Client: A tryptophan on my target, a DUF6922 domain-containing protein from Bacteroidota, sits at the heart of the site my nanobody addresses.

Target: MKPNFSKNLFWDIDYSTLNYKTNFPYILARVLDYGTWNDWKEITNYYSIKDIKETALNLRSISAKSLNFISFFTKTPIQEFRCYTQRQSFPTHWNS

Starting nanobody: EVQLVESGGGLVQAGGSLRLSCVASGIEEPSLMMAWYRQPPGNERDWVATIALFLARYADSVKGRFTVSRDNAKNTLYLQMNSLEPEDTATYYCWDFDREIWGQGTLVTVSS

Here is the predicted structure of the unmutated complex.
Amino acid sequence: MKPNFSKNLFWDIDYSTLNYKTNFPYILARVLDYGTWNDWKEITNYYSIKDIKETALNLRSISAKSLNFISFFTKTPIQEFRCYTQRQSFPTHWNS
Amino acid sequence: EVQLVESGGGLVQAGGSLRLSCVASGIEEPSLMMAWYRQPPGNERDWVATIALFLARYADSVKGRFTVSRDNAKNTLYLQMNSLEPEDTATYYCWDFDREIWGQGTLVTVSS
Repeated sequence: MKPNFSKNLFWDIDYSTLNYKTNFPYILARVLDYGTWNDWKEITNYYSIKDIKETALNLRSISAKSLNFISFFTKTPIQEFRCYTQRQSFPTHWNS
Repeated sequence: EVQLVESGGGLVQAGGSLRLSCVASGIEEPSLMMAWYRQPPGNERDWVATIALFLARYADSVKGRFTVSRDNAKNTLYLQMNSLEPEDTATYYCWDFDREIWGQGTLVTVSS
């Protein structure tokens, strides 16, 4: 069964061409930055936490708010994320 | 305009329990990530607990005694506080990570 994401997250492509396996990094970044509660529920129902973590670690550009969320959600220190290094002037912690 | 309003604070004896509520108004979608902080008298605001979707984490000082939960149908975040200690005396605030807003706070006083 295919996940049902908000179509407006993918403004730069034809939604019908989206491959939920091969395009996961793109999907995850869009849901992190722009997704609703329901979009996130689709992520957790369709993808494993292991796949979510591995993909998120290598994302090139997500917001500081998204980085805080995914660090918390995957129980992964924020310093392990590629995006953290690129946003060193942007310290965000869910426990400070 | 989105607002957060805390309630449920009050005076309670050590060993007692309280449940705090944080009601969000003016929202169309639940926030992904919310937290409870507390400010003891004369001190800085300290982190208590955070919830992302339904996954919760706690400061060491409250683990096993406090439980954060949420009810999206009511747009409400809860903090169940058990086995309260005088050191838990503080004004408790909810924080919405998505919208970057604070509530007004609710005072909890734990008497010995």

What surrounds that tryptophan?

Consultant: Numbering sequentially along each chain, it is Trp37, part of a helical surface with Trp40, Phe69, Phe72 and Phe73. The binder covers this aromatic patch mainly with CDR1 and CDR2. All the structures and shifts in binding I describe are computed, not measured. The starting design is our baseline until a mutant beats it.

Client: What does Leu55→Tyr do in CDR2?

Consultant: It is predicted to diminish binding. The binder's Leu55 rests against the target's Phe72 and Phe73, whereas the tyrosine mutant has no reliable placement. A larger, stiffer side chain may fit poorly beside those rings.

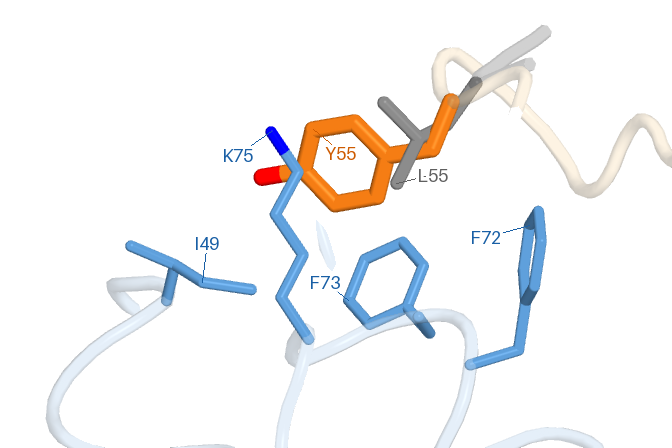
Leu55→Tyr near the target's Phe72 and Phe73, with the old side chain gray, the new one orange and target residues blue. These views use one predicted model apiece and draw its polar contacts as dashes; some don't hold up in repeat predictions, and the text doesn't count them.

Client: And Leu53→Tyr, in the same loop?

Consultant: The modelled interface improves greatly, and this becomes the baseline. Leucine reaches the target's Trp37 and Phe73. Tyrosine keeps both and extends to Trp40, Lys41 and Thr44. Its ring probably fills space that leucine leaves empty, with a hydroxyl suited to the patch's more polar rim.

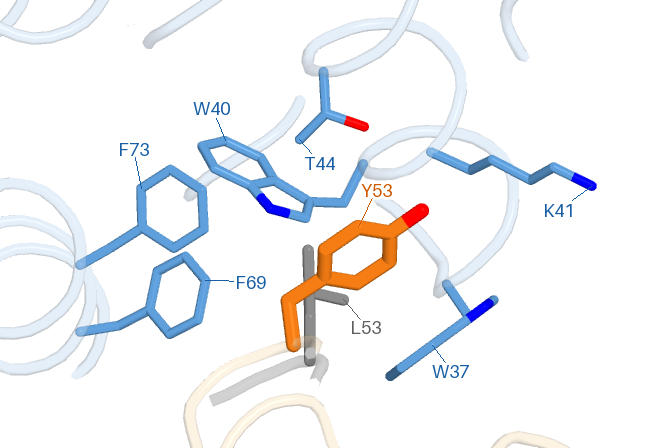
Leu53→Tyr among the target's Trp37, Trp40, Lys41, Thr44, Phe69 and Phe73.

Client: What about Phe54→Gln + Phe97→Trp?

Consultant: The calculation is essentially indifferent, so the baseline stays. In CDR2, glutamine gives up Phe54's contact with the target's Trp37. In CDR3, tryptophan only grazes the target's Lys65 and Asn68, as phenylalanine does. The binder's Tyr53 also picks up the target's Phe69. Neither phenylalanine looks essential, though opposing effects could cancel.

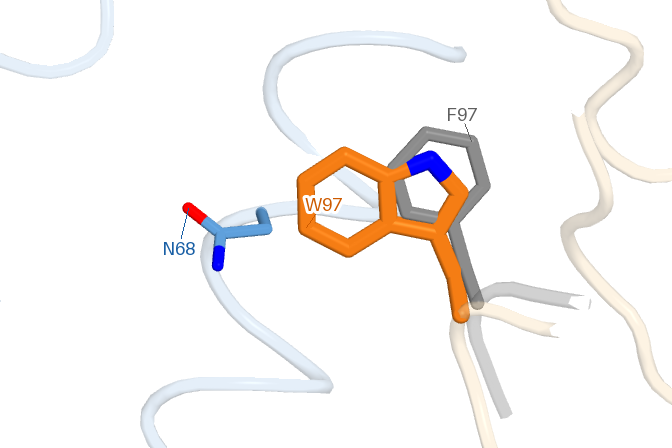
Phe97→Trp beside the target's Asn68.

Client: How does Tyr53→Arg + Leu55→Pro fare?

Consultant: It is strongly disfavored by the calculation. Tyr53's broad footprint and Leu55's contact with the target's Phe73 give way to an uncertain pose. Arginine would bring positive charge near the target's Lys41, and proline constrains the loop's backbone. Either could be responsible.

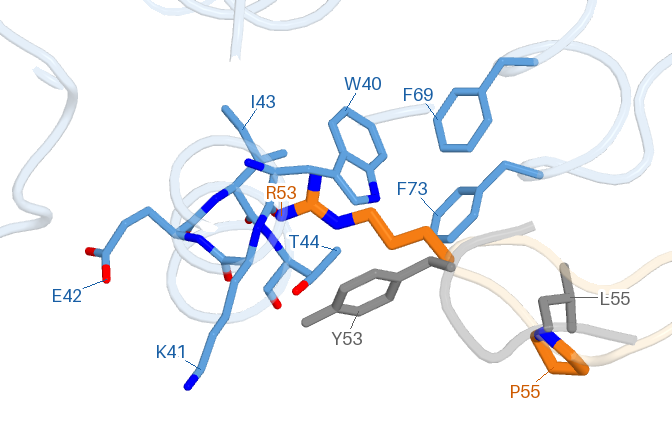
Tyr53→Arg + Leu55→Pro laid onto the earlier pose, near the target's Trp40, Lys41, Thr44 and Phe73.

Client: Suppose we make Pro30→Trp + Tyr53→Trp.

Consultant: The modelled interface deteriorates sharply. In CDR1, Pro30 leans on the target's Trp37, but its replacement finds no lasting partner. Trp53 meets the target's Thr36, Trp37, Trp40 and Phe69, abandoning Lys41, Thr44 and Phe73. The binder shifts, taking its Glu29 off Thr36 and its Leu32 and Arg70 off Trp37. Its Arg57 gains a hydrogen bond to the backbone of Phe73 but approaches the target's like-charged Lys75. The combined bulk seems too much for the original fit.

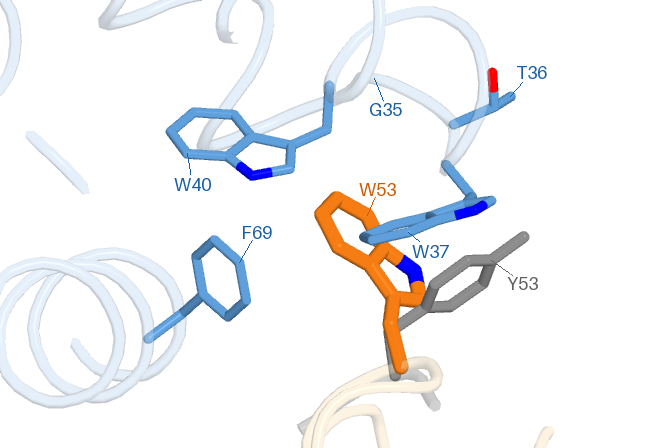
Tyr53→Trp with the old binder laid onto the new pose, near the target's Thr36, Trp37, Trp40 and Phe69.

Client: And Leu32→Val + Tyr53→Val?

Consultant: That pair is predicted to diminish binding severely. Leu32, in CDR1, nestles against the target's Trp37, Trp40 and Phe69, sharing both tryptophans with Tyr53. With valines there, no dependable arrangement emerges. Valine is hydrophobic too, but perhaps too short to span this surface.

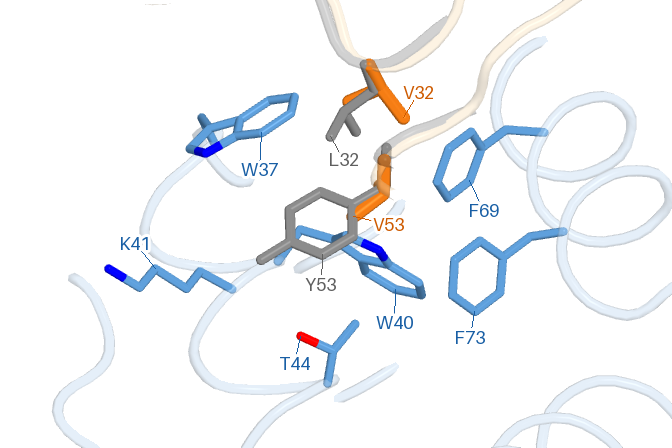
Leu32→Val + Tyr53→Val laid onto the earlier pose, facing the target's Trp37, Trp40, Phe69 and Phe73.

Client: What happens with Met33→Ser + Phe97→Asp?

Consultant: The calculation heavily disfavors it, and the binder's position becomes unclear. Met33, in CDR1, lies against the target's Phe69 and Phe72, while Phe97 only brushes Lys65 and Asn68. A small polar serine could leave those target rings uncovered, but this mutant cannot separate that from the aspartate's effect.

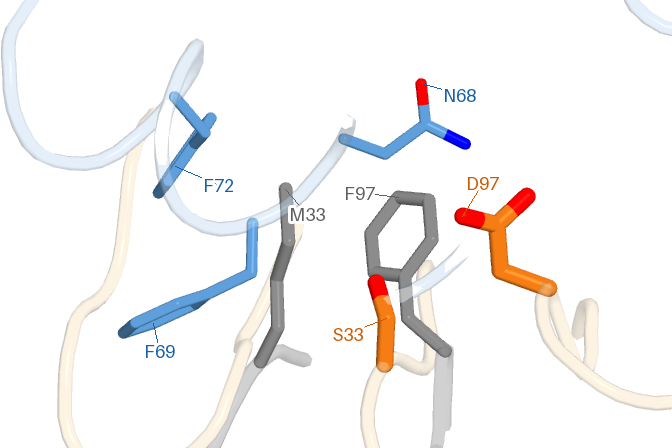
Met33→Ser + Phe97→Asp near the target's Asn68, Phe69 and Phe72.

Client: Consider Leu32→His + Tyr53→Ser.

Consultant: Here the modelled interface deteriorates badly. Both original side chains cover the target's Trp37 and Trp40, and the mutant cannot be docked with confidence. Histidine is more polar than leucine, and serine lacks tyrosine's ring, so the pair plausibly removes much of the hydrophobic cover.

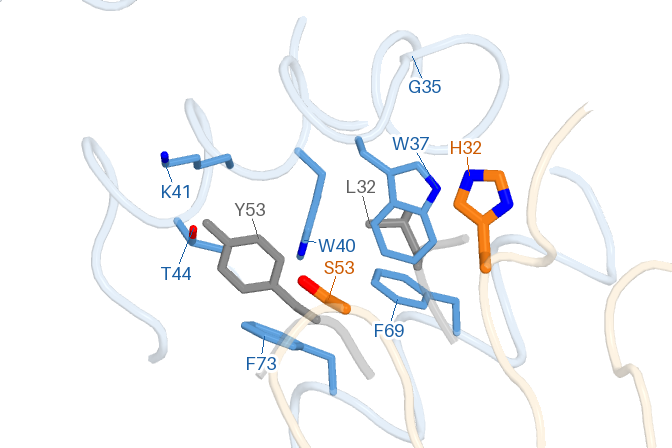
Leu32→His + Tyr53→Ser by the target's Trp37, Trp40, Phe69 and Phe73.

Client: What does Glu29→Thr do in CDR1?

Consultant: This change is disfavored by the calculation. Glu29 lies against the target's Thr36, and the shorter threonine holds no stable contact. The binder's Pro30 and Leu32 also lose Trp37, and its Tyr53 loses Trp40. New contacts from Tyr53 to the target's Phe69, and from Leu55 to Trp37 and Phe72, apparently do not compensate. Glutamate may help seat CDR1.

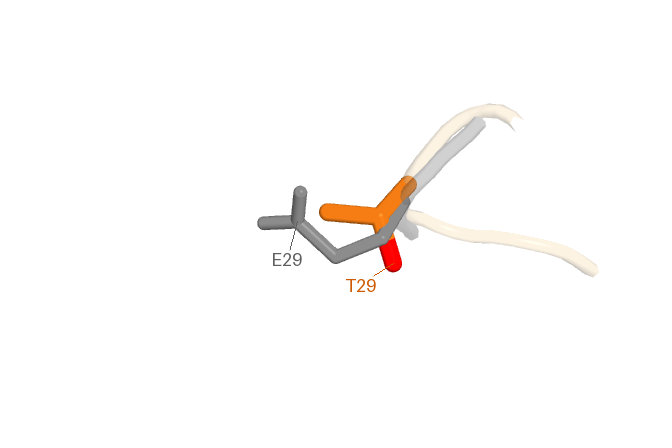
Glu29→Thr with the old binder laid onto the new pose and no target residue close enough to draw.

Client: How about Leu32→Phe alone?

Consultant: It is predicted to diminish binding drastically. Leucine's fit against the target's Trp37, Trp40 and Phe69 is replaced by no trustworthy pose at all. Aromatic neighbors do not guarantee room for another ring, and this spot may need a slimmer, more flexible hydrophobic chain.

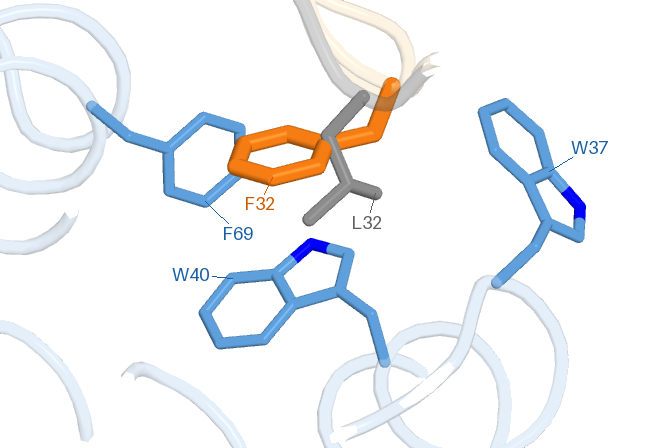
Leu32→Phe laid onto the earlier pose, against the target's Trp37, Trp40 and Phe69.

Client: And Ser31→Asp + Leu55→His?

Consultant: The pair is strongly disfavored by the calculation, with the docking left unresolved. In the baseline, CDR1's Ser31 skims the target's Trp37 and Leu55 sits on Phe73. The changes put a charge and a polar ring beside hydrophobic surface. That echoes the trouble with tyrosine at 55, although aspartate may contribute.

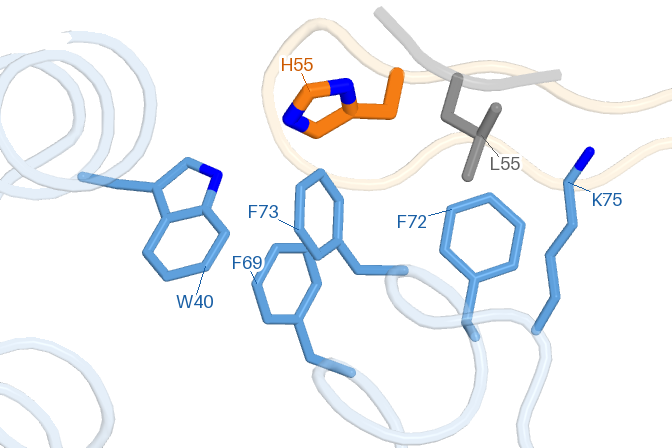
Leu55→His near the target's Phe69, Phe72, Phe73 and Lys75.

Client: What of Met34→Leu + Phe54→Ile?

Consultant: Together they are predicted to boost binding, and both enter the baseline. Position 34, in CDR1, has no persistent target contact with either side chain. Isoleucine drops Phe54's contact with the target's Trp37, while Tyr53 gains Phe69. The contacts don't explain the gain, since that same exchange appears in the neutral mutant containing Gln54. Neither change can take the credit alone.

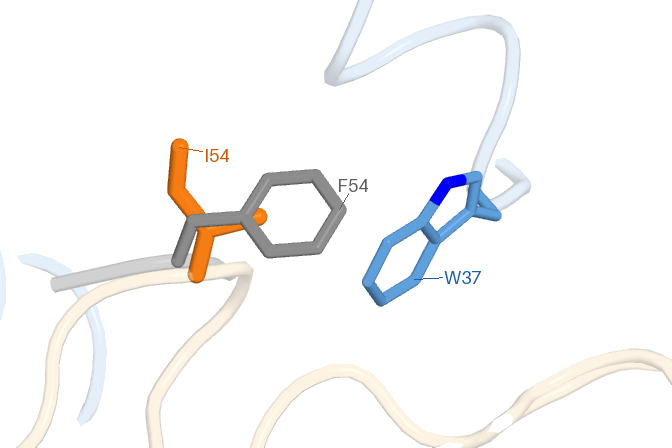
Phe54→Ile beside the target's Trp37.

Client: Does Glu28→Thr matter?

Consultant: Predicted binding is about the same, so Glu28 stays. Neither side chain at this CDR1 position engages the target consistently. The same substitution is costly next door at 29, where the glutamate does reach the target.

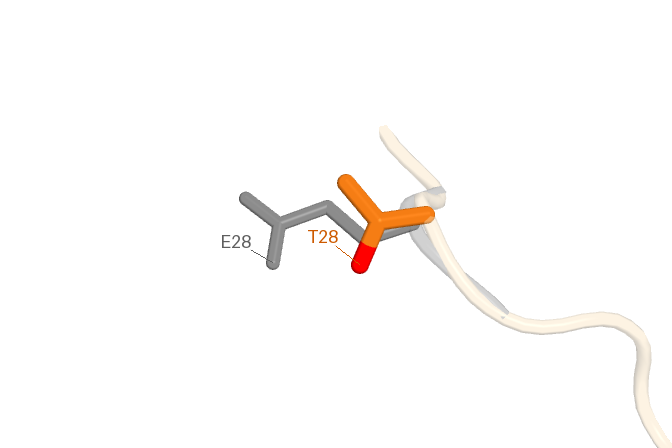
Glu28→Thr, with no target residue close enough to draw.

Client: What about Phe97→His?

Consultant: The modelled interface improves, and His97 joins the baseline. Going into this change, Phe97 rests on the target's His93 and Trp94, near the end of its chain. Histidine settles against the target's Lys65 instead. A smaller ring that can hydrogen-bond may suit this polar edge better than phenylalanine or tryptophan.

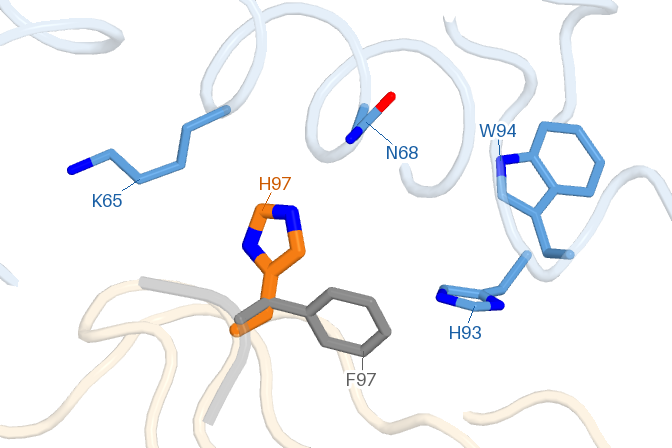
Phe97→His with the target's Lys65, Asn68, His93 and Trp94.

Client: And Leu32→Asp?

Consultant: It is predicted to diminish binding steeply, and no convincing complex forms in the model. Aspartate would put a negative charge where leucine meets the target's Trp37, Trp40 and Phe69. Shedding water from a carboxylate without a compensating partner is generally expensive.

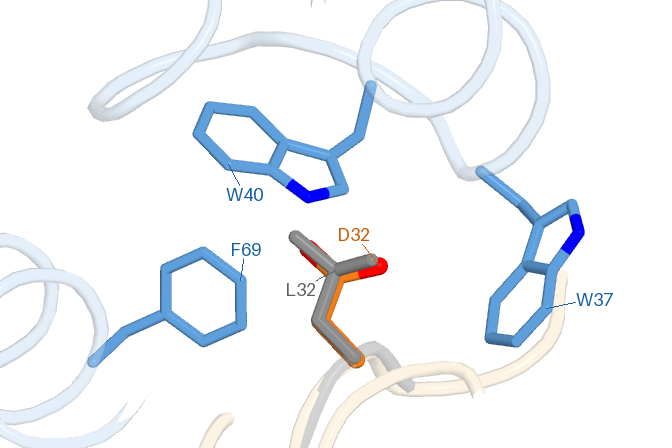
Leu32→Asp laid onto the earlier pose, among the target's Trp37, Trp40 and Phe69.

Client: How does Leu32→Met compare?

Consultant: The modelled interface holds level, so the baseline keeps leucine. Methionine preserves the contacts with the target's Trp37, Trp40 and Phe69, and the binder's His97 gains a hydrogen bond to Asn68 without a clear net benefit. Being flexible, nonpolar and close to leucine in size probably lets methionine fit.

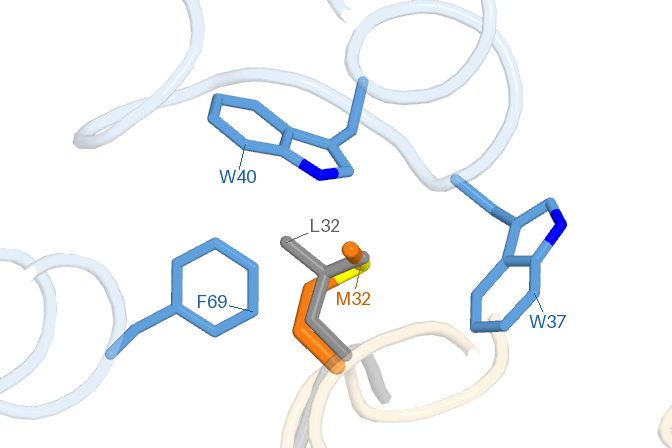
Leu32→Met against the target's Trp37, Trp40 and Phe69.

Client: What does His97→Asp do?

Consultant: The calculation disfavors it. Histidine lies against the target's Lys65, but aspartate scarcely reaches it, and the binder's Tyr53 loses the target's Phe69. Opposite charges might suggest a salt bridge, yet none appears. Histidine's packing seems to be worth more than a nearby negative charge.

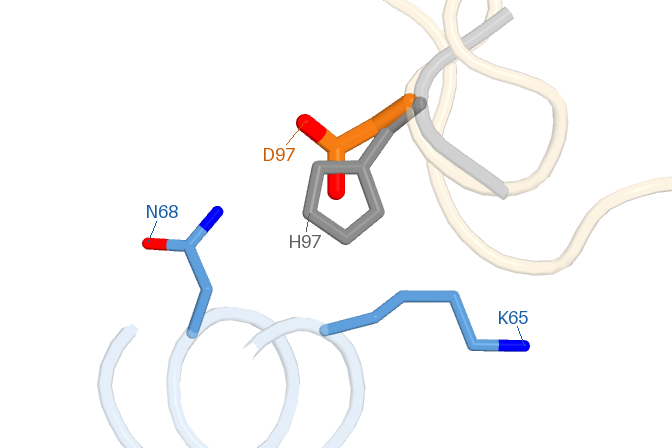
His97→Asp near the target's Lys65 and Asn68.

Client: And Tyr53→Trp + Leu55→Ala?

Consultant: The modelled interface deteriorates greatly. Trp53 retains the target's Trp37, Trp40, Lys41, Phe69 and Phe73 but loses Thr44. Alanine only grazes Phe72 and Phe73, where leucine sits firmly on the latter. Thinner packing at 55, an awkward larger ring at 53, or both could explain it.

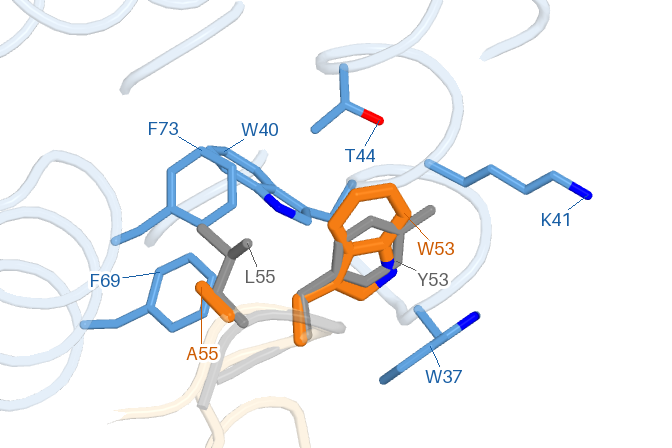
Tyr53→Trp + Leu55→Ala facing the target's Trp37, Trp40, Lys41, Thr44, Phe69 and Phe73.

Client: Which design comes out best overall?

Consultant: The one carrying Met34→Leu + Leu53→Tyr + Phe54→Ile + Phe97→His. It is predicted to bind far better than the start, with a confidently modelled interface.

Final nanobody: EVQLVESGGGLVQAGGSLRLSCVASGIEEPSLMLAWYRQPPGNERDWVATIAYILARYADSVKGRFTVSRDNAKNTLYLQMNSLEPEDTATYYCWDHDREIWGQGTLVTVSS

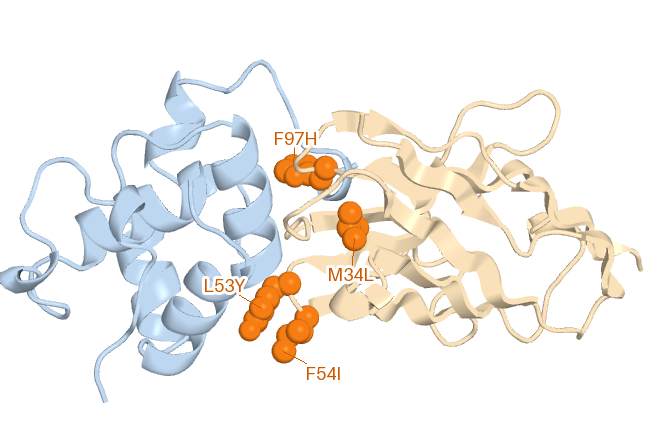
The final complex, with the target pale blue, the binder pale orange and side chains differing from the start as orange spheres.

Client: So what does this target want from a binder?

Consultant: The predictions favor closely fitted hydrophobic cover over its aromatic patch. Tyrosine at binder position 53 gives the largest gain, spanning the target's Trp37, Trp40, Lys41, Thr44, Phe69 and Phe73. Position 32 wants leucine or methionine against Trp37, Trp40 and Phe69, and leucine remains the choice at 55, on Phe73. The binder's Met33 and Pro30 are worth keeping, though each is altered only within a pair.

At the edges, the calculation favors histidine at 97 against the target's Lys65. It also favors Glu29, which in the final model touches Thr36 and hydrogen-bonds to the backbone of Trp37. The binder's Thr50, Ala52 and Arg57 lie on Phe72, with Arg57 bonding to its backbone, and framework Arg70 and Asn72 flank Trp37, but their importance is untested. Positions 28, 34 and 54 appear more forgiving.

The predictions argue against a ring or a negative charge at 32, tyrosine at 55, threonine at 29 and aspartate at 97. Every mutant replacing Tyr53 also fares far worse, though always alongside a second change. On this surface, the modelled benefit seems to come from matching size and shape at each position, since hydrophobic bulk alone is not enough.